Client: A tyrosine on a target loop sits at the heart of this site. The target is a PepSY domain-containing protein from Cyanobacteriota, and the design is a 66-residue minibinder.

Target sequence: MVTLVVCLVCVHSAPAHAQTTLSSDSRVQLKGIGPVRVGMTVNEAKQAAGVPLVRVENAYGEEGDACYSLSAQGVPGLGFMVTDGRIARVEVGRESSIKTLSGAGIGSTEAQIQQLYPGQIVSTPHEYFDGGKYLTFIPKDEADKTFRVIFETDKGRVIEYRAGKLPEVQYIEGCA

Starting binder: PSSHDEKVKPELVEIGGKRVVIVTVKNLSGEPLSPSHMRRLADMILWKLRDNLREQRVEEVIFIFT

Predicted starting complex, target first:
């Protein structure tokens, strides 16, 4: 009886990408990165990530638990903002090679961002960088309208970007 | 569009032969900033500017909270 191919039933129980460990090969999406999603509790995110997520303390240590940052240990430049105990946004810093699903990332030109997301980028002047910009991706689907991807540019190139929910994704000074 | 409780303006100047960045932080929130909040903002702004400060060989940064 060859019906002991019942092992095929076990294969139906888990989606493959749900078990992916965060790495520099992970891709940023509007609502998360790899197995980590906006809206997860910190404990859920720590279990899903496959690498340690470590709280980043500022020099003065004054913050309560209302807003703080996590760093993904072993994944350069990947972090998360936590508000009210839940992941609010994914943060990709200057030392990262991580890309969005569309291939945007650190070092992309402003023109490349516009071309990757035609008709969906709003450009506004950067607060800190003369000639720099915030390039904000605004989704068209109504279900996604409370989420953004925001690229920060200096000298015409992306130096940092983030993806997450409003209002937290708009906080240009993070938890400060 | 983003909402700001502060307006931040960094300016590179030369004072006594030193390259200095003056960062003016205008409080738009309607509430006084505490000393601890001012320190957190200064730290975050310095972190954001870190590459520009290095490239411009800035020797000193002065924060003015108004």
């Amino acid at each position: 009886m060859v019906t002991l191919v019942v092992c095929l039933v076990c294969v139906h129980s888990a989606p493959a990408h749900a078990q992916t460990t965060l790495s520099s090969d992970s891709r940023v999406q509007l609502k998360g990165i790899g197995p980590v999603r906006v809206g997860m509790t910190v404990n859920e995110a720590k279990q899903a990530a496959g690498v340690p997520l470590v709280r980043v303390e500022n020099a003065y240590g004054e913050e309560g638990d209302a807003c703080y940052s996590l760093s993904a240990q072993g994944v350069p430049g990947l972090g998360f903002m936590v508000t009210d105990g839940r992941i609010a946004r994914v943060e990709v810093g200057r030392e990262s090679s991580i890309k969005t699903l569309s291939g945007a990332g650190i070092g992309s030109t402003e023109a490349q961002i516009q071309q990757l997301y035609p008709g969906q980028i709003v450009s506004t002047p950067h607060e800190y960088f003369d000639g720099g910009k915030y390039l904000t991706f605004i989704p068209k689907d109504e279900a996604d309208k409370t989420f953004r991807v925001i690229f920060e540019t200096d000298k015409g190139r992306v130096i940092e970007y983030r993806a997450g929910k409003l209002p937290e994704v708009q906080y240009i000074e993070g938890c400060a | 569009p983003s909402s700001h409780d502060e307006k931040v303006k960094p300016e590179l100047v030369e004072i006594g032969g030193k390259r200095v960045v003056i960062v003016t932080v205008k409080n738009l929130s309607g509430e006084p900033l505490s000393p601890s909040h001012m320190r957190r903002l200064a730290d975050m702004i310095l972190w954001k500017l870190r590459d520009n400060l290095r490239e411009q060989r800035v020797e000193e940064v002065i924060f003015i909270f108004t």

How do they meet?

Consultant: Every structure and change in binding here is a computed prediction, not a measurement. That tyrosine, target Y128, touches V8 and P10 on the binder's first strand and I45 and K48 on its helix. Binder K48 also forms salt bridges with target E152 and E160, while binder D51 and E55 pair with target R94 and K155, respectively.

Client: What comes of mutating the binder from H to R at position 4 and M to F at position 44?

Consultant: This step is expected to enhance affinity, and it becomes the parent sequence. On the helix, F44 keeps methionine's contacts with target E173 and A176 and also reaches Y60 and Y128. A ring plausibly suits those tyrosines, though the credit can't be separated from binder R4, a loop residue with no lasting contact.

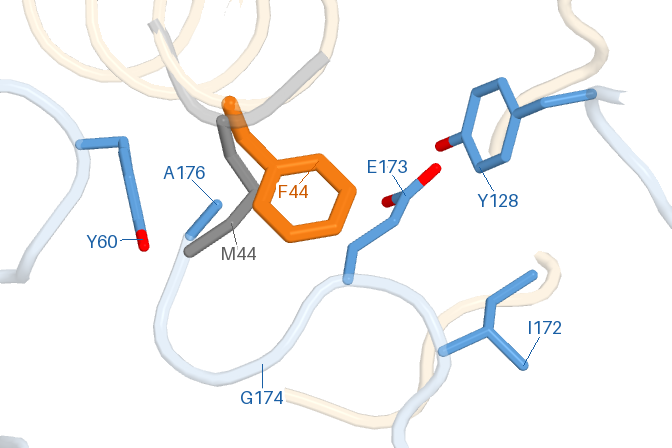
M to F at position 44, old side chain gray and new orange, with target residues including Y60, Y128 and E173 in blue. The close-ups each come from a single predicted structure, whose polar contacts are dashed; the discussion ignores those that don't recur across predictions.

Client: And V to I at position 8, W to F at 47, R to A at 50 and N to Q at 52?

Consultant: That variant is predicted to bind far more weakly. Binder I8, F47 and Q52 keep their predecessors' partners, while A50 gives up both packing and charge repulsion with target R94. These modest changes don't explain so large a drop.

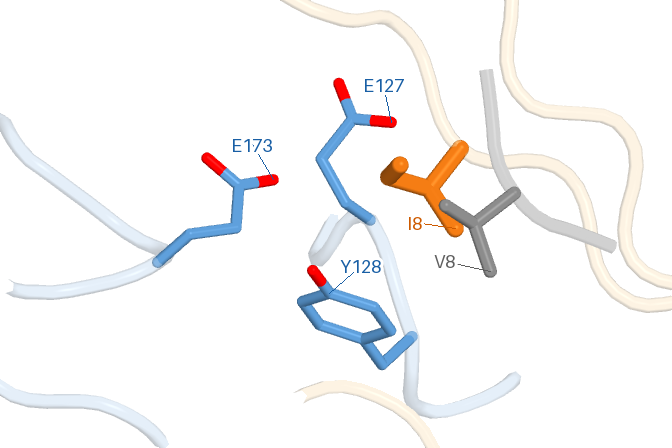
V to I at position 8, near target E127, Y128 and E173.

Client: What about E to V at position 6, H to R at 37, D to F at 43 and N to H at 52?

Consultant: It outperforms the parent sequence in silico, and all four mutations carry forward. Binder V6 removes a negative charge near target E173, and R37 gains a hydrogen bond to the target backbone at A176. Binder F43 offers target A59 and Y60 a nonpolar face, while H52 keeps the hydrogen bond to target D154 and adds packing there. Less repulsion and better packing may both contribute.

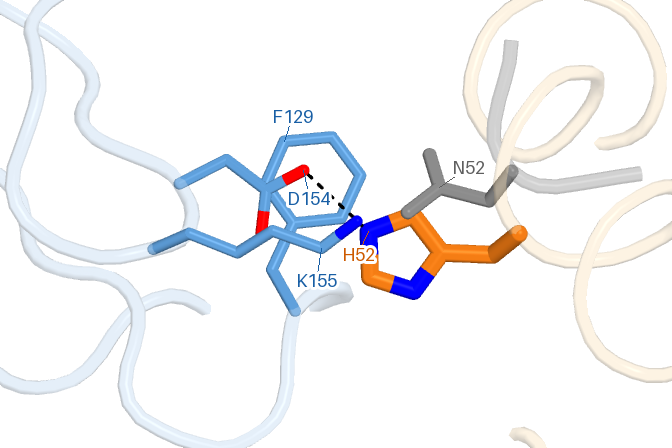
N to H at position 52, beside target F129, D154 and K155.

Client: How about S to A at position 3, V to L at 6, K to N at 48 and D to E at 51?

Consultant: A much weaker binder is expected, with no reliable placement on the target. Binder K48 lies along target Y128 and F129 and pairs with E152 and E160. Short, neutral asparagine can't supply those salt bridges, making it a likely culprit among the four.

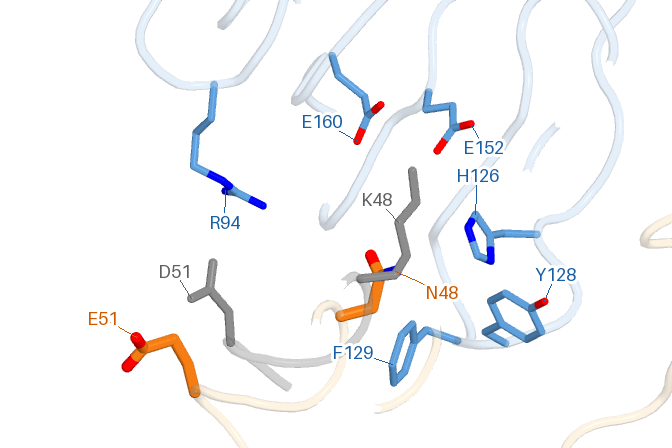
K to N at position 48 and D to E at 51, with target R94, E152 and E160.

Client: Then K to L at position 7, F to H at 44, L to A at 49 and R to W at 50?

Consultant: This underperforms badly in silico, and the binding geometry becomes uncertain. In the parent sequence, F44 and L49 together cover target Y60, Y128 and F129. A more polar histidine and a tiny alanine probably serve those rings poorly.

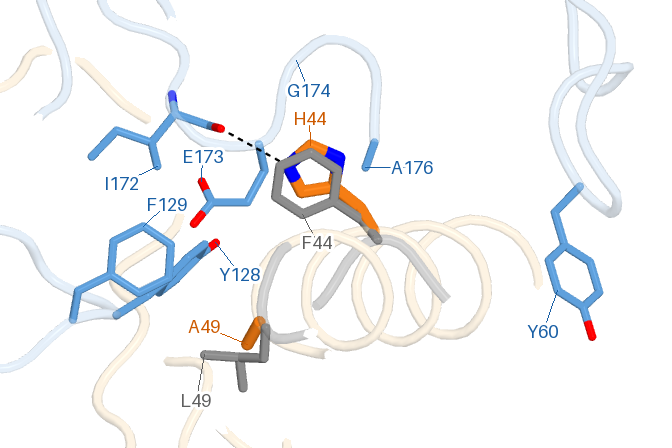
F to H at position 44 and L to A at 49, with target Y60, Y128 and F129.

Client: What follows from S to N at position 3, R to M at 4, R to L at 50 and E to D at 55?

Consultant: Predicted affinity is about unchanged, so the parent sequence stays. Binder N3 loses serine's hydrogen bond to target Q170, and the shorter D55 loses the salt bridge to target K155. Binder L50 removes a positive charge near target R94. Either these interactions matter little or their changes cancel.

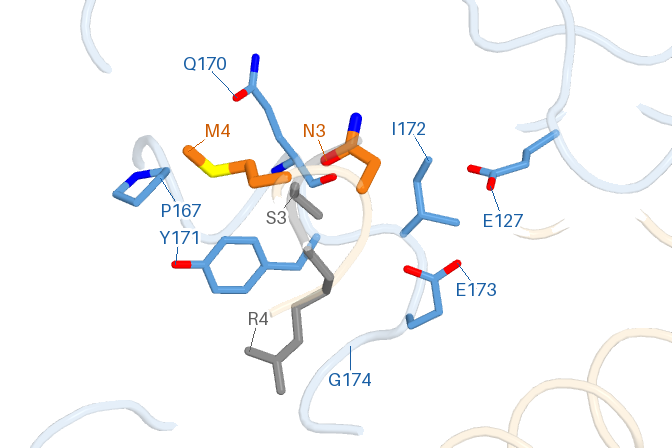
S to N at position 3 and R to M at 4, near target Q170, Y171 and I172.

Client: And S to A at position 2, F to L at 44 and E to P at 55?

Consultant: Together they are expected to reduce affinity sharply. Binder L44 touches only target A176, where phenylalanine reaches Y60, Y128 and E173. Proline removes the salt bridge to target K155 and may also distort the binder's helix.

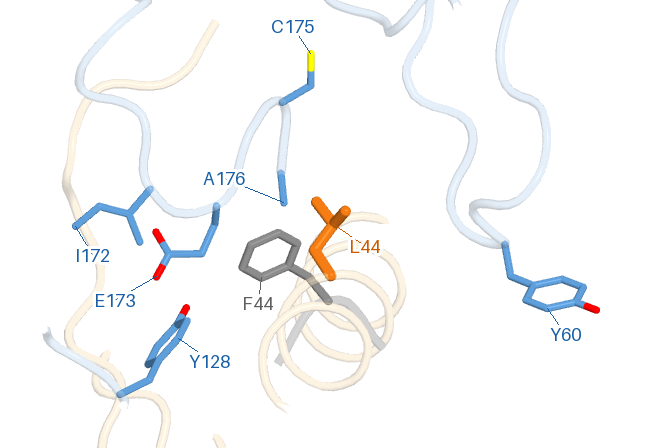
F to L at position 44, with target Y60, Y128, E173 and A176.

Client: What do K to S at position 7 and L to F at 49 do?

Consultant: Binding is predicted to be far weaker. Binder S7 loses only a glancing contact with target E127, and F49 meets target Y128 and F129 just as leucine does. The backbone hydrogen bond from binder V8 to target E127 disappears. The larger ring may fit awkwardly, but the contacts don't settle the cause.

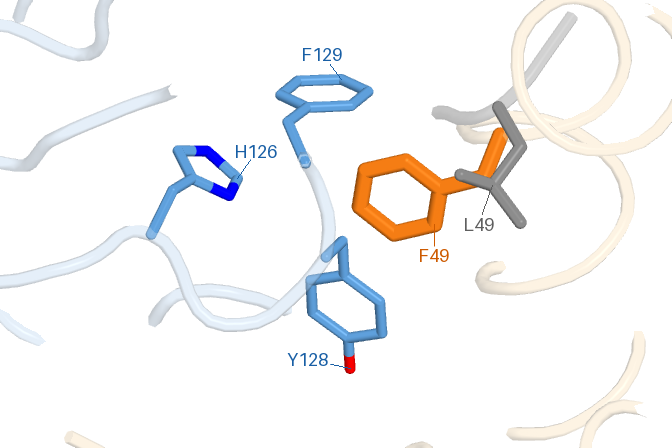
L to F at position 49, beside target H126, Y128 and F129.

Client: How about P to D at position 35, Q to N at 56 and E to D at 59?

Consultant: The variant performs much like the parent sequence in silico and isn't kept. None of these positions holds a contact before or after. Binder V8 again loses its hydrogen bond to target E127, which suggests that bond is dispensable.

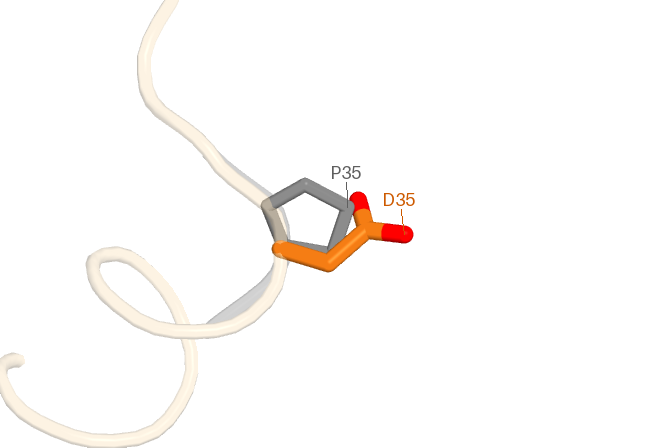
P to D at position 35, with no target residue close enough to draw.

Client: And R to F at position 37, L to A at 49 and R to A at 50?

Consultant: This is expected to be a far weaker binder, and no trustworthy pose emerges. Phenylalanine can't replace arginine's hydrogen bond to target A176, and alanine at binder position 49 probably leaves target Y128 and F129 poorly covered. Neither effect is isolated.

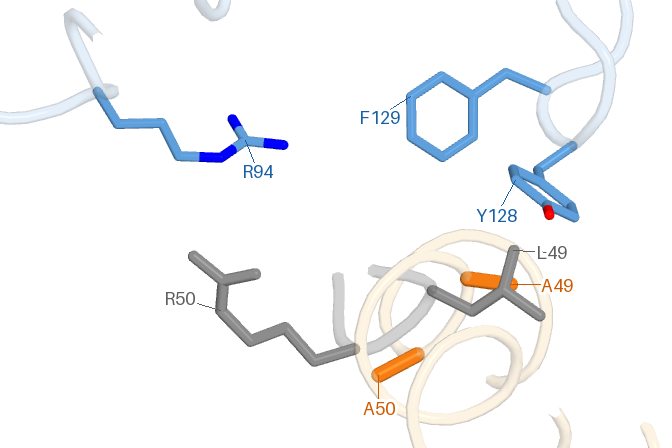
L to A at position 49 and R to A at 50, with target R94, Y128 and F129.

Client: What about S to T at position 3 and F to I at 43?

Consultant: Expected affinity holds about level, and the parent sequence stands. Binder T3 loses serine's contacts with target Q170 and Y171. Binder I43 still rests against target A59 and Y60, so a nonpolar side chain without a ring seems adequate there.

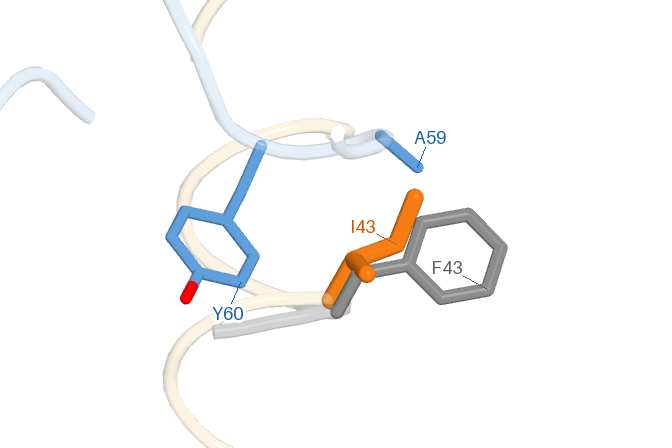
F to I at position 43, beside target A59 and Y60.

Client: Then R to E at position 37 and F to D at 43?

Consultant: The pair underperforms by a wide margin in silico. Binder E37 loses the hydrogen bond to target A176, and D43 keeps target Y60 but not A59. Both add negative charge facing a region that includes target E62, E63 and E173, so repulsion is a reasonable inference.

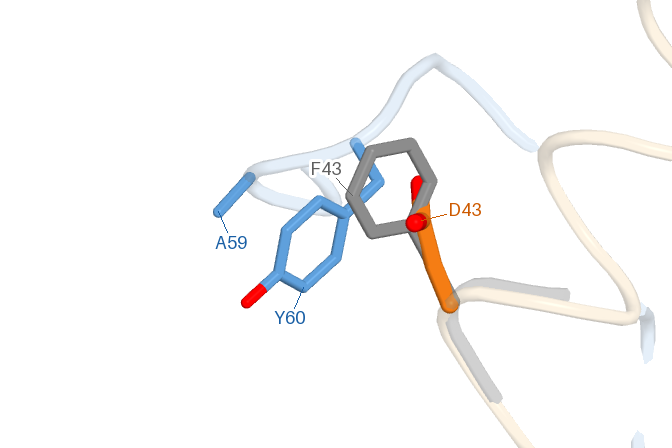
F to D at position 43, beside target A59 and Y60.

Client: How do L to V at position 41 and F to W at 44 fare?

Consultant: They are expected to reduce affinity greatly. The shorter binder V41 no longer reaches target E173 or A176. Binder W44 picks up target I172 and A176 but loses Y60. A gap at one position and excess bulk at the other could each spoil the fit.

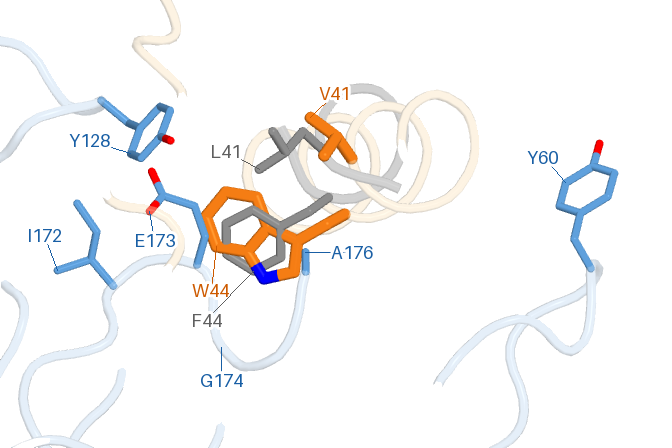
F to W at position 44 and L to V at 41, with target Y60, I172, E173 and A176.

Client: And S to T at position 3 with K to R at 48?

Consultant: That design is predicted to bind more weakly. Binder T3 loses the hydrogen bond to target Q170, although the same mutation is tolerated in an earlier step. Binder R48 keeps the salt bridges to target E152 and E160 but brings its charge near target R94. Lysine's smaller tip may fit better.

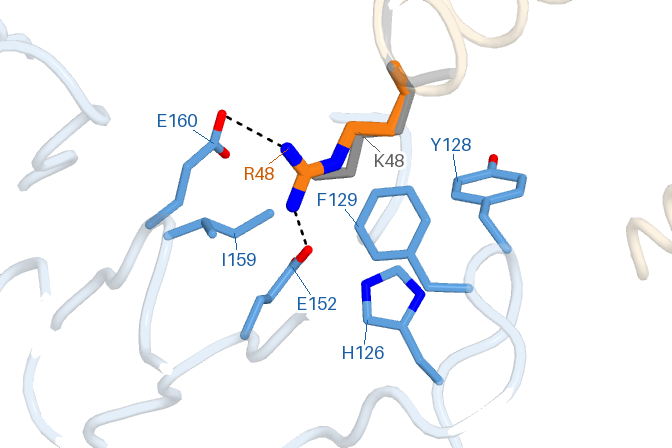
K to R at position 48, among target Y128, F129, E152 and E160.

Client: What of S to F at position 3, V to R at 8, R to W at 40 and L to F at 41?

Consultant: Much weaker binding is predicted, and the binder shifts. Its R8 abandons valine's contacts with target E127 and Y128, while W40 loses arginine's contact with target E62 and hydrogen bond to C175. Binder F44 and W47 also leave target Y60, so the damage looks distributed.

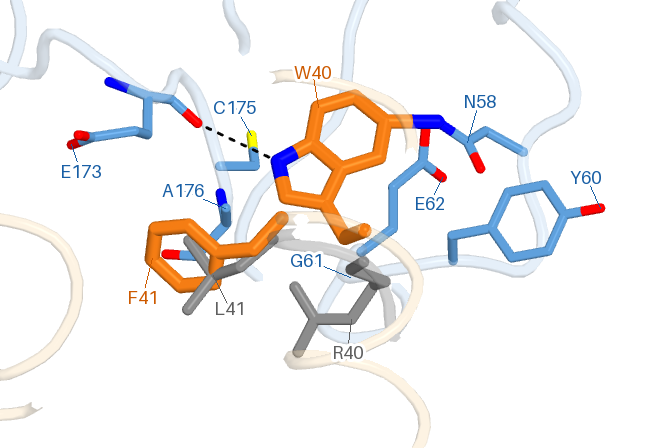
R to W at position 40 and L to F at 41, with target Y60, E62, C175 and A176.

Client: How about S to W at position 3 and I to W at 45?

Consultant: This strongly underperforms in silico. Binder W3 trades the hydrogen bond to target Q170 for contacts with C67 and C175, and binder W45 extends beyond target Y128 to I172 and E173. The pose moves, suggesting that these bulky rings gain contacts by displacing the binder.

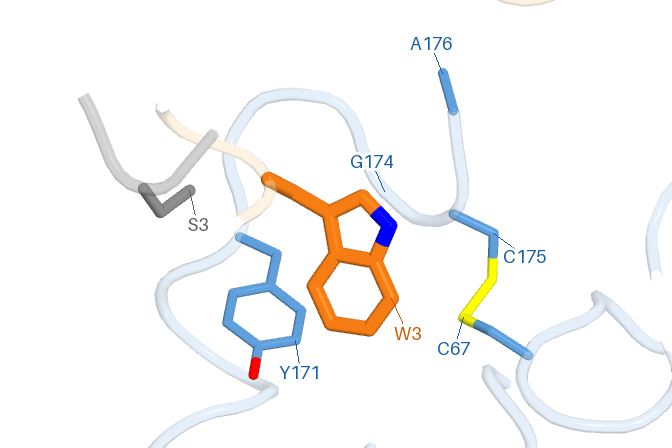
S to W at position 3, with the old binder overlaid on the new pose, near target C67, Y171 and C175.

Client: And D to N at position 5, E to R at 31 and Q to N at 56?

Consultant: This variant is predicted to bind more tightly and becomes the parent sequence. None of the three steadily touches the target before or after, so direct contacts don't explain it. Elsewhere, binder P1 settles against target Y134, I150 and I172. A less negative binder may suit this acidic site.

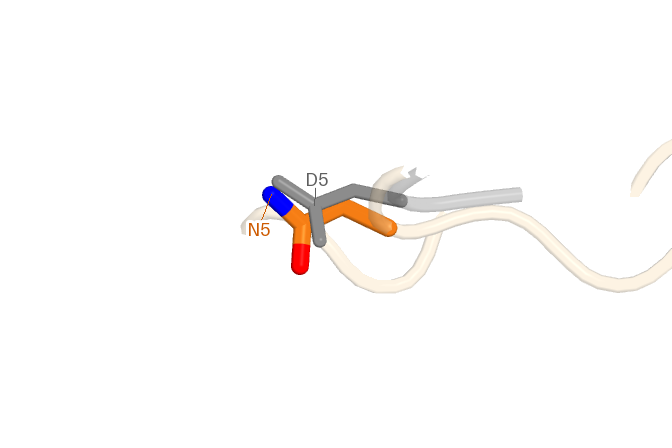
D to N at position 5, with no target residue near enough to show.

Client: What about S to E at position 3, F to P at 44, I to V at 45 and R to W at 50?

Consultant: It is expected to be a weaker binder. Binder E3 loses the hydrogen bond serine now makes to target E173, and P44 loses target I172 and may strain the helix. Binder V45 still meets target Y128, while W50 only grazes target R94. Binder P1 also leaves target Y134 and I150.

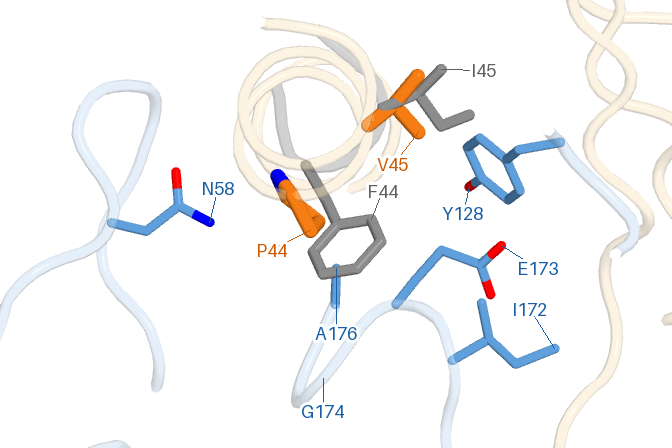
F to P at position 44 and I to V at 45, with target Y128, I172, E173 and A176.

Client: Which design comes out best overall?

Consultant: The current parent sequence, which is predicted to bind far more tightly than the start, with a confidently modelled interface. It carries H to R at position 4, D to N at 5, E to V at 6, E to R at 31, H to R at 37, D to F at 43, M to F at 44, N to H at 52 and Q to N at 56.

Final binder: PSSRNVKVKPELVEIGGKRVVIVTVKNLSGRPLSPSRMRRLAFFILWKLRDHLRENRVEEVIFIFT

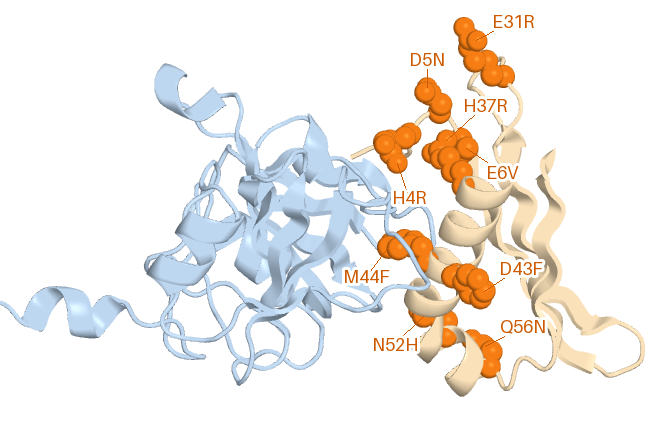
The final complex, target pale blue and binder pale orange, with side chains that differ from the start as orange spheres.

Client: So what does this target want from a binder?

Consultant: The predictions favor nonpolar packing around target Y128 and F129, supplied by binder V8, P10, I45 and L49, with lysine at 48 reaching target E152 and E160. Along the helix, they favor leucine at 41 and phenylalanine at 44 against target E173 and its neighbours, and phenylalanine or isoleucine at 43 against target Y60.

Around that core, they favor polar partners: binder R4 and R40 near target E62 and E63, binder K7 with target E127, binder D51 with target R94, and binder H52 with target D154. The binder's first residues add packing and hydrogen bonds along target Q170 to E173.

Since the mutations come in groups, individual preferences remain inferences. Still, the predictions argue against acidic residues at binder positions 37 and 43, replacing F44 or K48, shrinking L41, enlarging I45, and making L49 either much smaller or bulkier.